Scientist: The binder covers a largely helical surface of an HD domain-containing protein from Streptomyces, where hydrophobic side chains lie among charged ones.

The target sequence is MRSYLFGCALFDLRSVPYDRELAFVAAVLHDLGLVEAYRTPTERFEVDGADAARRFLVGHRVPAERVEIVWDAIALHTDTGVATRKRPEIAMVSLGSGLDFSGNGLQQIPSETREEILAAFPRQGFKQDALSTILSLCRTKPLSTLMHPFAEVGRRHLPDFPVPTVEDLLLAAPFAD

The 63-residue minibinder starts as MSKKEKKLIEILEVFVDSESKEDLKEKLKEEFGFSDNIVKYFVKSYKKSFKDLLKDFLKELKK

A model of the two together, with the target as the first chain:
Amino acid sequence: MRSYLFGCALFDLRSVPYDRELAFVAAVLHDLGLVEAYRTPTERFEVDGADAARRFLVGHRVPAERVEIVWDAIALHTDTGVATRKRPEIAMVSLGSGLDFSGNGLQQIPSETREEILAAFPRQGFKQDALSTILSLCRTKPLSTLMHPFAEVGRRHLPDFPVPTVEDLLLAAPFAD
Amino acid sequence: MSKKEKKLIEILEVFVDSESKEDLKEKLKEEFGFSDNIVKYFVKSYKKSFKDLLKDFLKELKK
């Protein structure tokens, strides 16, 4: 809920129309890939979440164009550099969830609005809960973190973490140069 | 179930049970004590087009 509300607050500063119902559904569903029932053995959590949301929306006969907007909003939500170049519903999920995760953009939100959001939806140990979830992904599906920002958490906290860095991949490539 | 997941479920239940934007507004203020500023974000997103989907999602969350 905080991710949606922060996204709304950021976009209230803009004059760009967007589909609020579609953005709401995408924001509600965006962390499905973190739920064990929807985890696959191999995919990034954002792809697991996007695929789960697609199956759910297709099952409810949502038009294919709208299904793909939700898929993009969820699959891209951790890559703000890409997500913010797409339509408002996609950009909004990324900016709102990124604000809740790291505080990026918090200064743009009026202090009364941020206080009301946090009073309505307290964080209640969010930093430790988020870290625990990241470590669970690193333990249970380490290769899903390949070229993903969560790998650095696994490397820092898990002995013998098997995921190479981007530098390791580059230098180990079987080419003379 | 976490306290965060429980509050999400409760809000989605109110969303699904509401008959109009005005009904949603009244229920959110009464049940959660939300400010008009917070309530407006939910009311602006309210349409009937996804209610059946949200009902089935609630069933999955409660399992």

Colleague: Every structure and binding effect we discuss is computed, not measured.

Scientist: What does changing binder lysine 3 to asparagine do? It only grazes target Gln124.

Colleague: The score is essentially unchanged, so the starting design remains the current lead. Asparagine also just brushes Gln124, so there is probably little at stake.

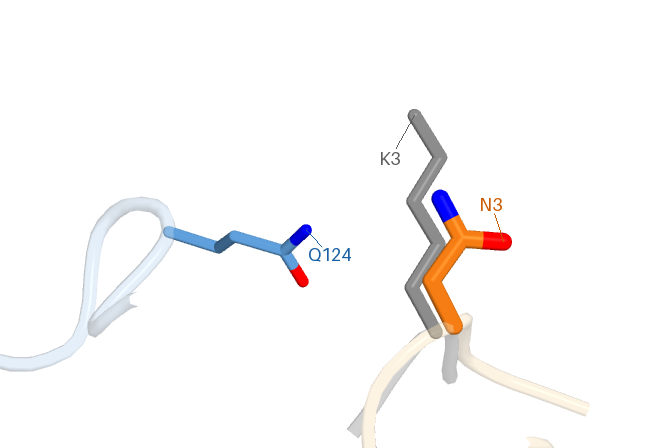
Binder lysine 3 to asparagine near target Gln124, with the old side chain gray, the new one orange and target residues blue. These views use one predicted model apiece and draw its polar contacts as dashes; the description keeps to bonds found in a majority of the models.

Scientist: And lysine 7 to glutamine with asparagine 37 to arginine? In helix 1, Lys7 meets target Phe121 and hydrogen-bonds to Ala120's backbone. In helix 3, Asn37 hydrogen-bonds to target Thr113 and Glu116.

Colleague: The pair is predicted to stabilize the complex and is carried forward. Gln7 keeps only the Phe121 contact, while Arg37 retains the Thr113 bond and forms a salt bridge with Glu116. That charge pairing may help, but neither substitution is tested alone.

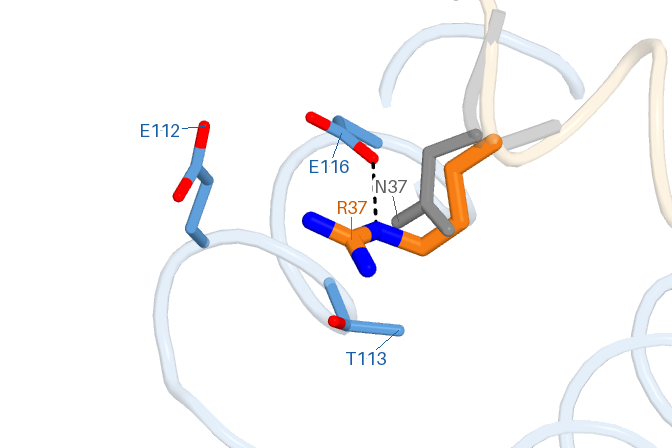
Binder asparagine 37 to arginine, with target Glu112, Thr113 and Glu116.

Scientist: In helix 4, Leu53 rests against target Phe56, Leu57 and His60. What about leucine 53 to glutamate?

Colleague: That variant is inferior by the score. Glutamate touches target Leu57, His60 and Val62 but loses Phe56. A charge is probably costly in such nonpolar surroundings.

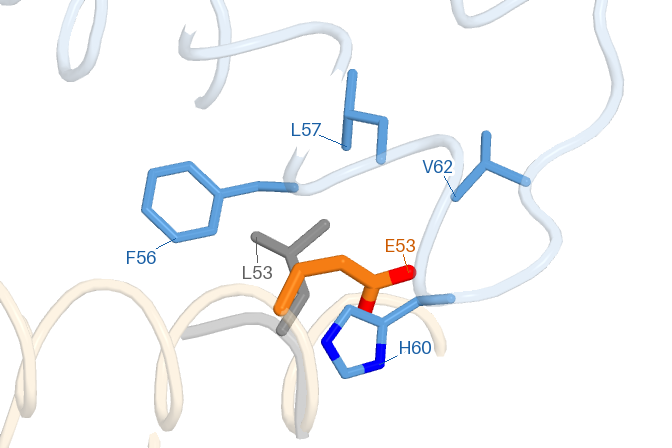
Binder leucine 53 to glutamate, with target Phe56, Leu57, His60 and Val62.

Scientist: How about phenylalanine 50 to tyrosine, where the ring lies against target Glu21 and Val25?

Colleague: Superior by the score, it becomes the current lead. Tyrosine keeps both contacts and adds target Leu22. It plausibly suits this partly polar site by preserving the ring while offering a hydroxyl.

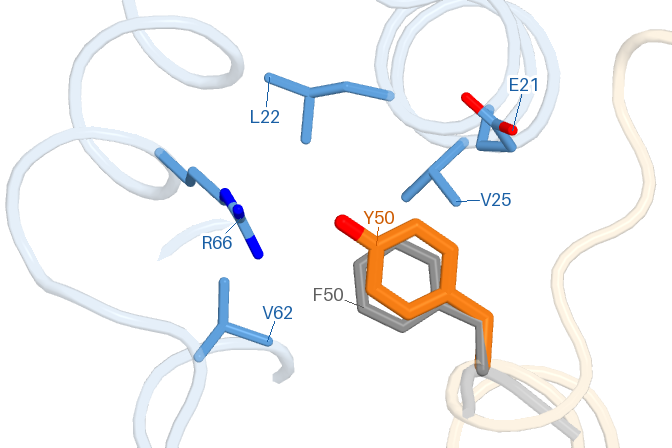
Binder phenylalanine 50 to tyrosine, with target Glu21, Leu22, Val25, Val62 and Arg66.

Scientist: Tyr41, in helix 3, contacts target Leu5, Cys8 and Asp12, hydrogen-bonding to the aspartate. What does tyrosine 41 to lysine do?

Colleague: It is predicted to destabilize the complex greatly. Lysine still reaches Leu5 and Cys8 and makes a salt bridge with Asp12, but that apparently cannot replace a broad aromatic ring.

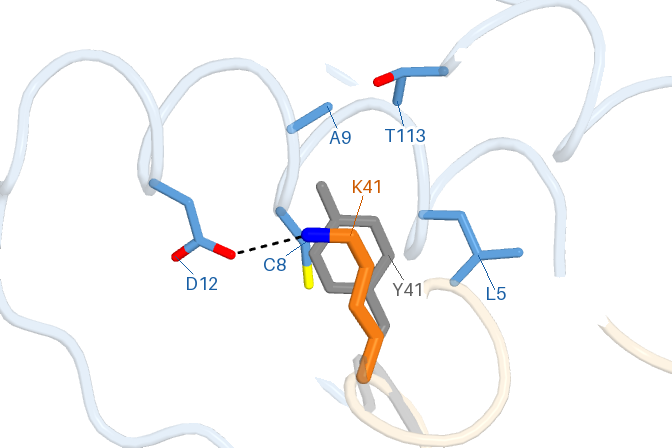
Binder tyrosine 41 to lysine, with target Leu5, Cys8, Ala9, Asp12 and Thr113.

Scientist: Take phenylalanine 15 to glycine with glutamate 60 to leucine. Phe15 leans on target Phe24, and Glu60 hydrogen-bonds to target Tyr38.

Colleague: By the score, this is far inferior. Gly15 has no lasting target contact, and Leu60 touches Tyr38 without the bond. Either loss could matter, and glycine may also loosen helix 1.

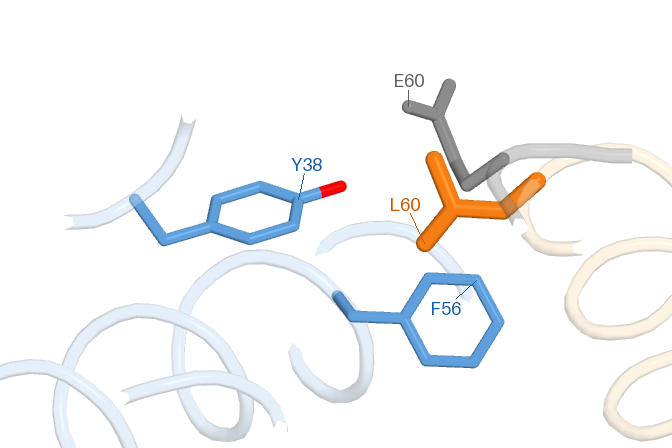
Binder glutamate 60 to leucine, with target Tyr38 and Phe56.

Scientist: What of lysine 44 to arginine with phenylalanine 57 to leucine? Lys44 lies against the similarly charged target Arg20, and Phe57 covers target Val28, Leu29, Leu32 and Phe56.

Colleague: Predicted stability hardly moves, and the current lead stays. Arg44, still beside Arg20, gains a salt bridge to target Asp12 and a hydrogen bond to Tyr18. Leu57 keeps only Leu29 and Phe56. The effects may cancel, or both may be small.

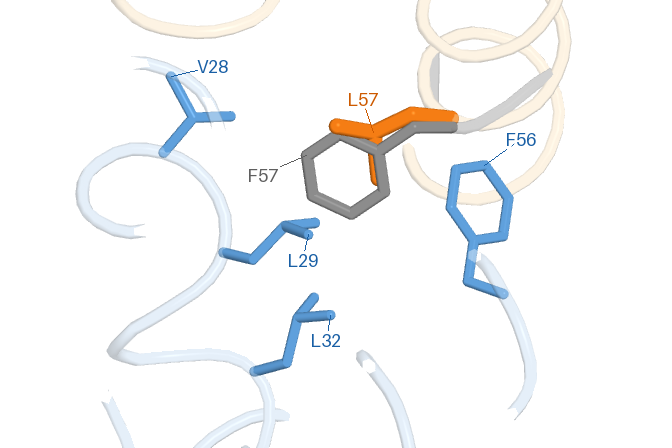
Binder phenylalanine 57 to leucine, with target Val28, Leu29, Leu32 and Phe56.

Scientist: And isoleucine 11 to phenylalanine with serine 45 to alanine? Ile11 touches target Met1 and Phe121. Ser45 touches target Tyr4 and Phe24, hydrogen-bonding to the tyrosine.

Colleague: Together they are predicted to stabilize the complex, giving a new current lead. Phe11 adds Phe24 to its partners, and Ala45 keeps both neighbors without the bond. The larger ring may fill the aromatic patch better, and alanine favors helices, but the credit cannot be divided.

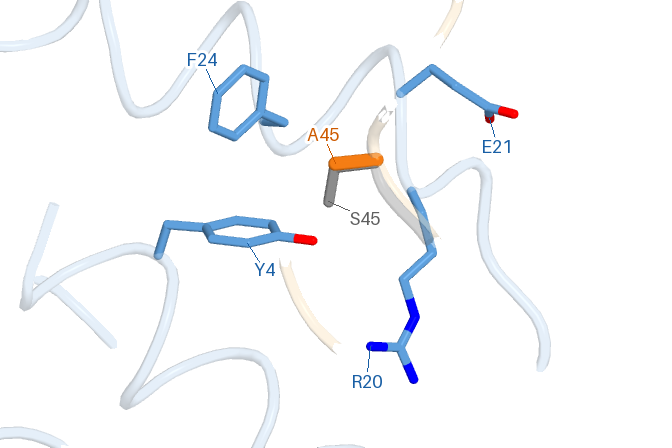
Binder serine 45 to alanine, with target Tyr4, Arg20, Glu21 and Phe24.

Scientist: Suppose lysine 3 to asparagine accompanies phenylalanine 57 to leucine. Lys3 now hydrogen-bonds to the backbone of target Gln124, and Phe57 covers the same hydrophobic patch.

Colleague: The variant scores level with the current lead and is not kept. Asn3 preserves the bond and Leu57 loses only target Val28, which may explain the tolerance.

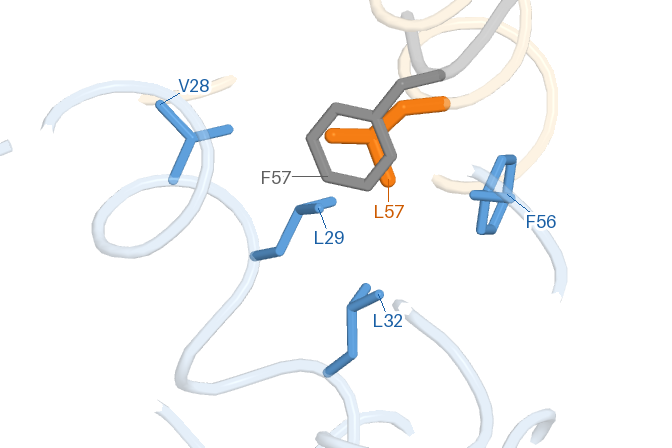
Binder phenylalanine 57 to leucine, with target Val28, Leu29, Leu32 and Phe56.

Scientist: What about leucine 8 to glycine with serine 35 to aspartate? Leu8 contacts target Met1, and Ser35, in a loop, hydrogen-bonds to target Glu116.

Colleague: The complex is predicted to be strongly destabilized. Gly8 loses steady contact with the target, and Asp35 puts a negative charge beside Glu116. Lost packing, a looser helix and repulsion could all contribute.

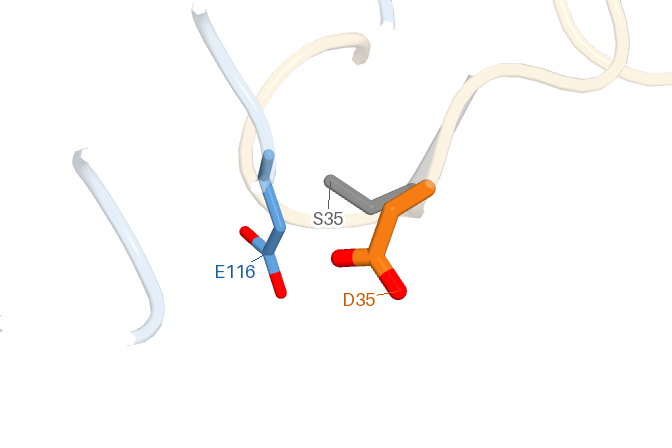
Binder serine 35 to aspartate, with target Glu116.

Scientist: Consider phenylalanine 42 to leucine with glutamate 60 to aspartate. Phe42 touches target Met1, Tyr4, Leu5, Phe24 and Phe121, while Glu60 bonds to target Tyr38.

Colleague: The score is about the same, so neither is adopted. Asp60 keeps the bond and adds target Phe56, but Leu42 retains only Leu5. The contacts don't explain why that loss costs so little.

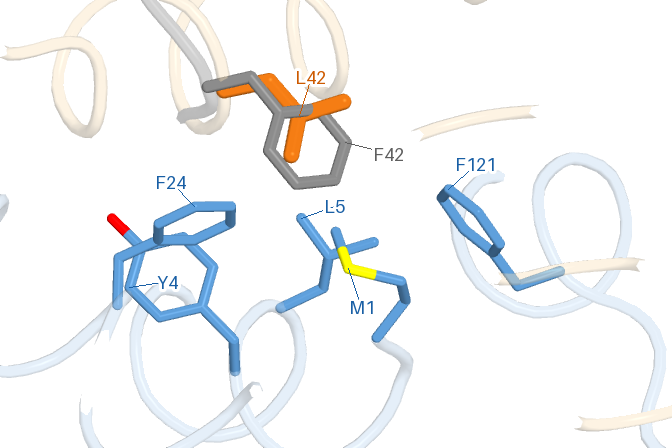
Binder phenylalanine 42 to leucine, with target Met1, Tyr4, Leu5, Phe24 and Phe121.

Scientist: And leucine 53 to serine with phenylalanine 57 to isoleucine? Both original residues touch target Phe56 and its neighbors.

Colleague: Predicted stability is little changed, and the current lead stands. Ser53 hydrogen-bonds to Phe56's backbone and touches target His60, while Ile57 contacts target Leu29 and Phe56. Position 53 seems to accept a small neutral residue more readily than glutamate.

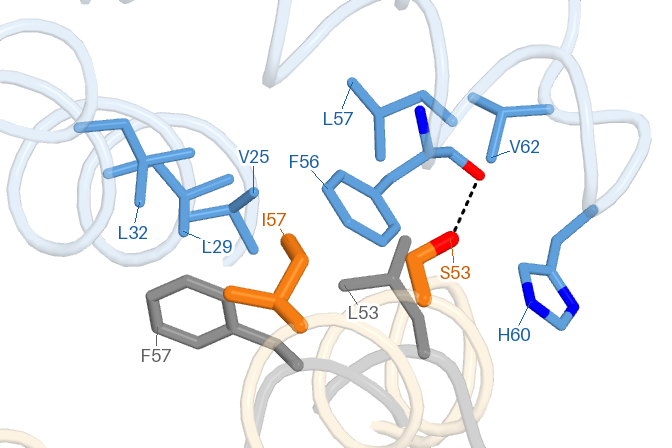
Binder leucine 53 to serine and phenylalanine 57 to isoleucine, with target Val25, Leu29, Leu32, Phe56, Leu57, His60 and Val62.

Scientist: How does leucine 8 to proline fare with leucine 54 to threonine? Leu8 sits on target Met1, and Leu54 skims target Phe24 and Val28.

Colleague: Far inferior by the score. Pro8 merely brushes target Phe121, and Thr54 makes no persistent contact. Proline may distort helix 1, whose Lys3 and Lys4 also lose their target partners, though threonine could share the blame.

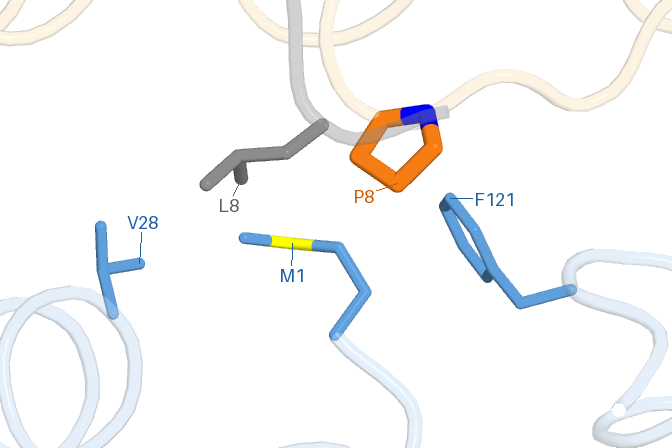
Binder leucine 8 to proline, with target Met1, Val28 and Phe121.

Scientist: What about lysine 4 to histidine with serine 35 to aspartate? Lys4 has a salt bridge with target Asp31, and Ser35 bonds to target Glu116.

Colleague: This pair is predicted to destabilize the complex. His4 trades Asp31 for contacts with target Gln124 and Asp129. Asp35 again crowds Glu116, and binder Arg37 loses its salt bridge there. Repulsion fits both Asp35 variants, though neither isolates it.

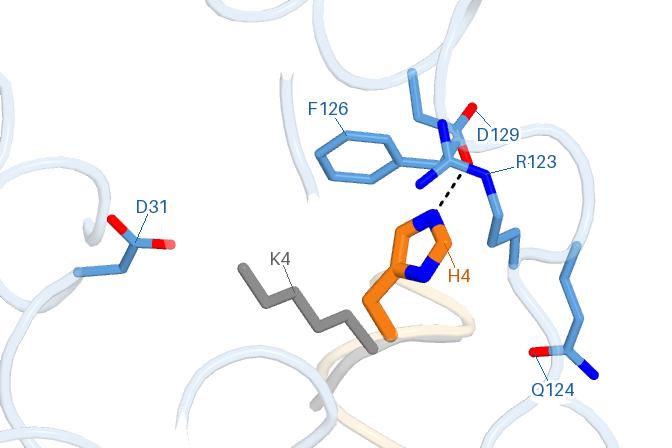
Binder lysine 4 to histidine, with target Asp31, Arg123, Gln124, Phe126 and Asp129.

Scientist: And isoleucine 38 to lysine with phenylalanine 57 to leucine? Ile38 nestles against target Leu5, Glu116 and Ile117, and Phe57 lies on its hydrophobic patch.

Colleague: It comes out inferior by the score. Lys38 pairs with Glu116 and bonds to target Thr113 but abandons Leu5 and Ile117, while Leu57 keeps target Leu29 and Phe56. Since other Leu57 variants hold level, lysine is the likelier cause.

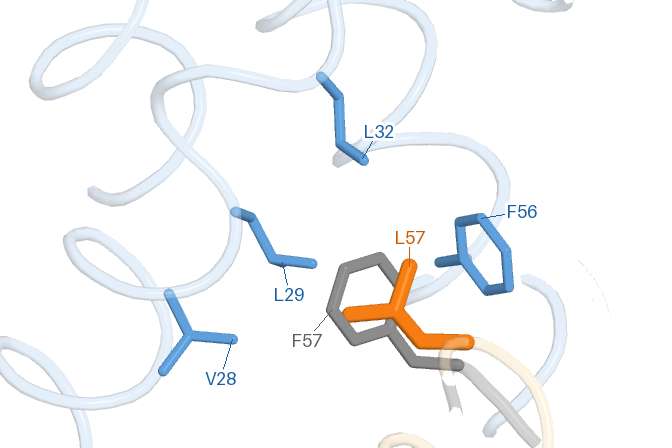
Binder phenylalanine 57 to leucine, with target Val28, Leu29, Leu32 and Phe56.

Scientist: What happens with leucine 8 to phenylalanine and tyrosine 50 to arginine? Leu8 touches target Met1. Tyr50 lies on target Glu21 and Val25 and now hydrogen-bonds to Arg66.

Colleague: The prediction is a destabilized complex. Phe8 still touches Met1. Arg50 forms a salt bridge with Glu21 but loses Val25 and sits near the positive Arg66. That exchange may be unfavorable, although the bulkier Phe8 could also contribute.

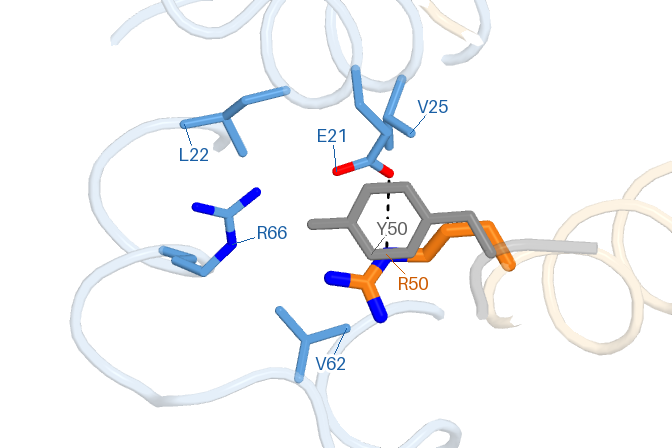
Binder tyrosine 50 to arginine, with target Glu21, Leu22, Val25, Val62 and Arg66.

Scientist: Which design is best overall?

Colleague: The one carrying Gln7, Phe11, Arg37, Ala45 and Tyr50. It is far superior to the start by the score, and its interface is predicted with confidence.

Its sequence is MSKKEKQLIEFLEVFVDSESKEDLKEKLKEEFGFSDRIVKYFVKAYKKSYKDLLKDFLKELKK

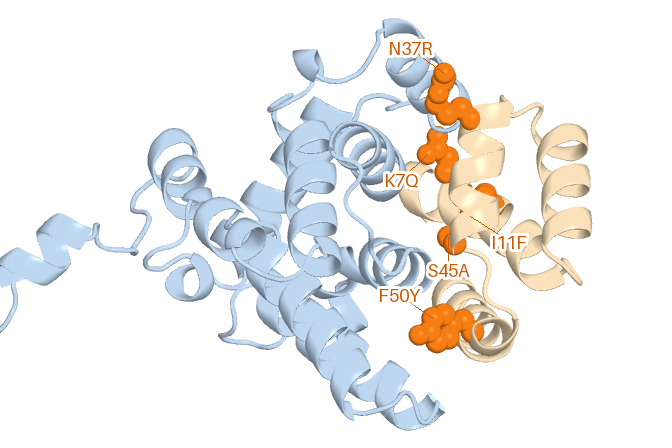
The final complex, with the target pale blue, the binder pale orange and side chains that differ from the start as orange spheres.

Scientist: So what does this target want from a binder?

Colleague: The predictions favor hydrophobic side chains at binder positions 8, 11, 15 and 38, over target Met1, Leu5, Phe24, Ile117 and Phe121. They favor tyrosine at 41, by target Leu5 and Asp12, and at 50, by target Glu21 and Val25. These two have the clearest support, as most other evidence comes from paired substitutions. Arginine at 37 and serine at 35 appear to suit target Glu116, and alanine fits at 45. Smaller hydrophobic residues seem tolerated at 42 and 57.

The predictions argue against glycine or proline within helix 1, and against acidic residues at 35 or 53. They also discourage giving up hydrophobic packing for a salt bridge, as in the variants with a positive charge at 38, 41 or 50.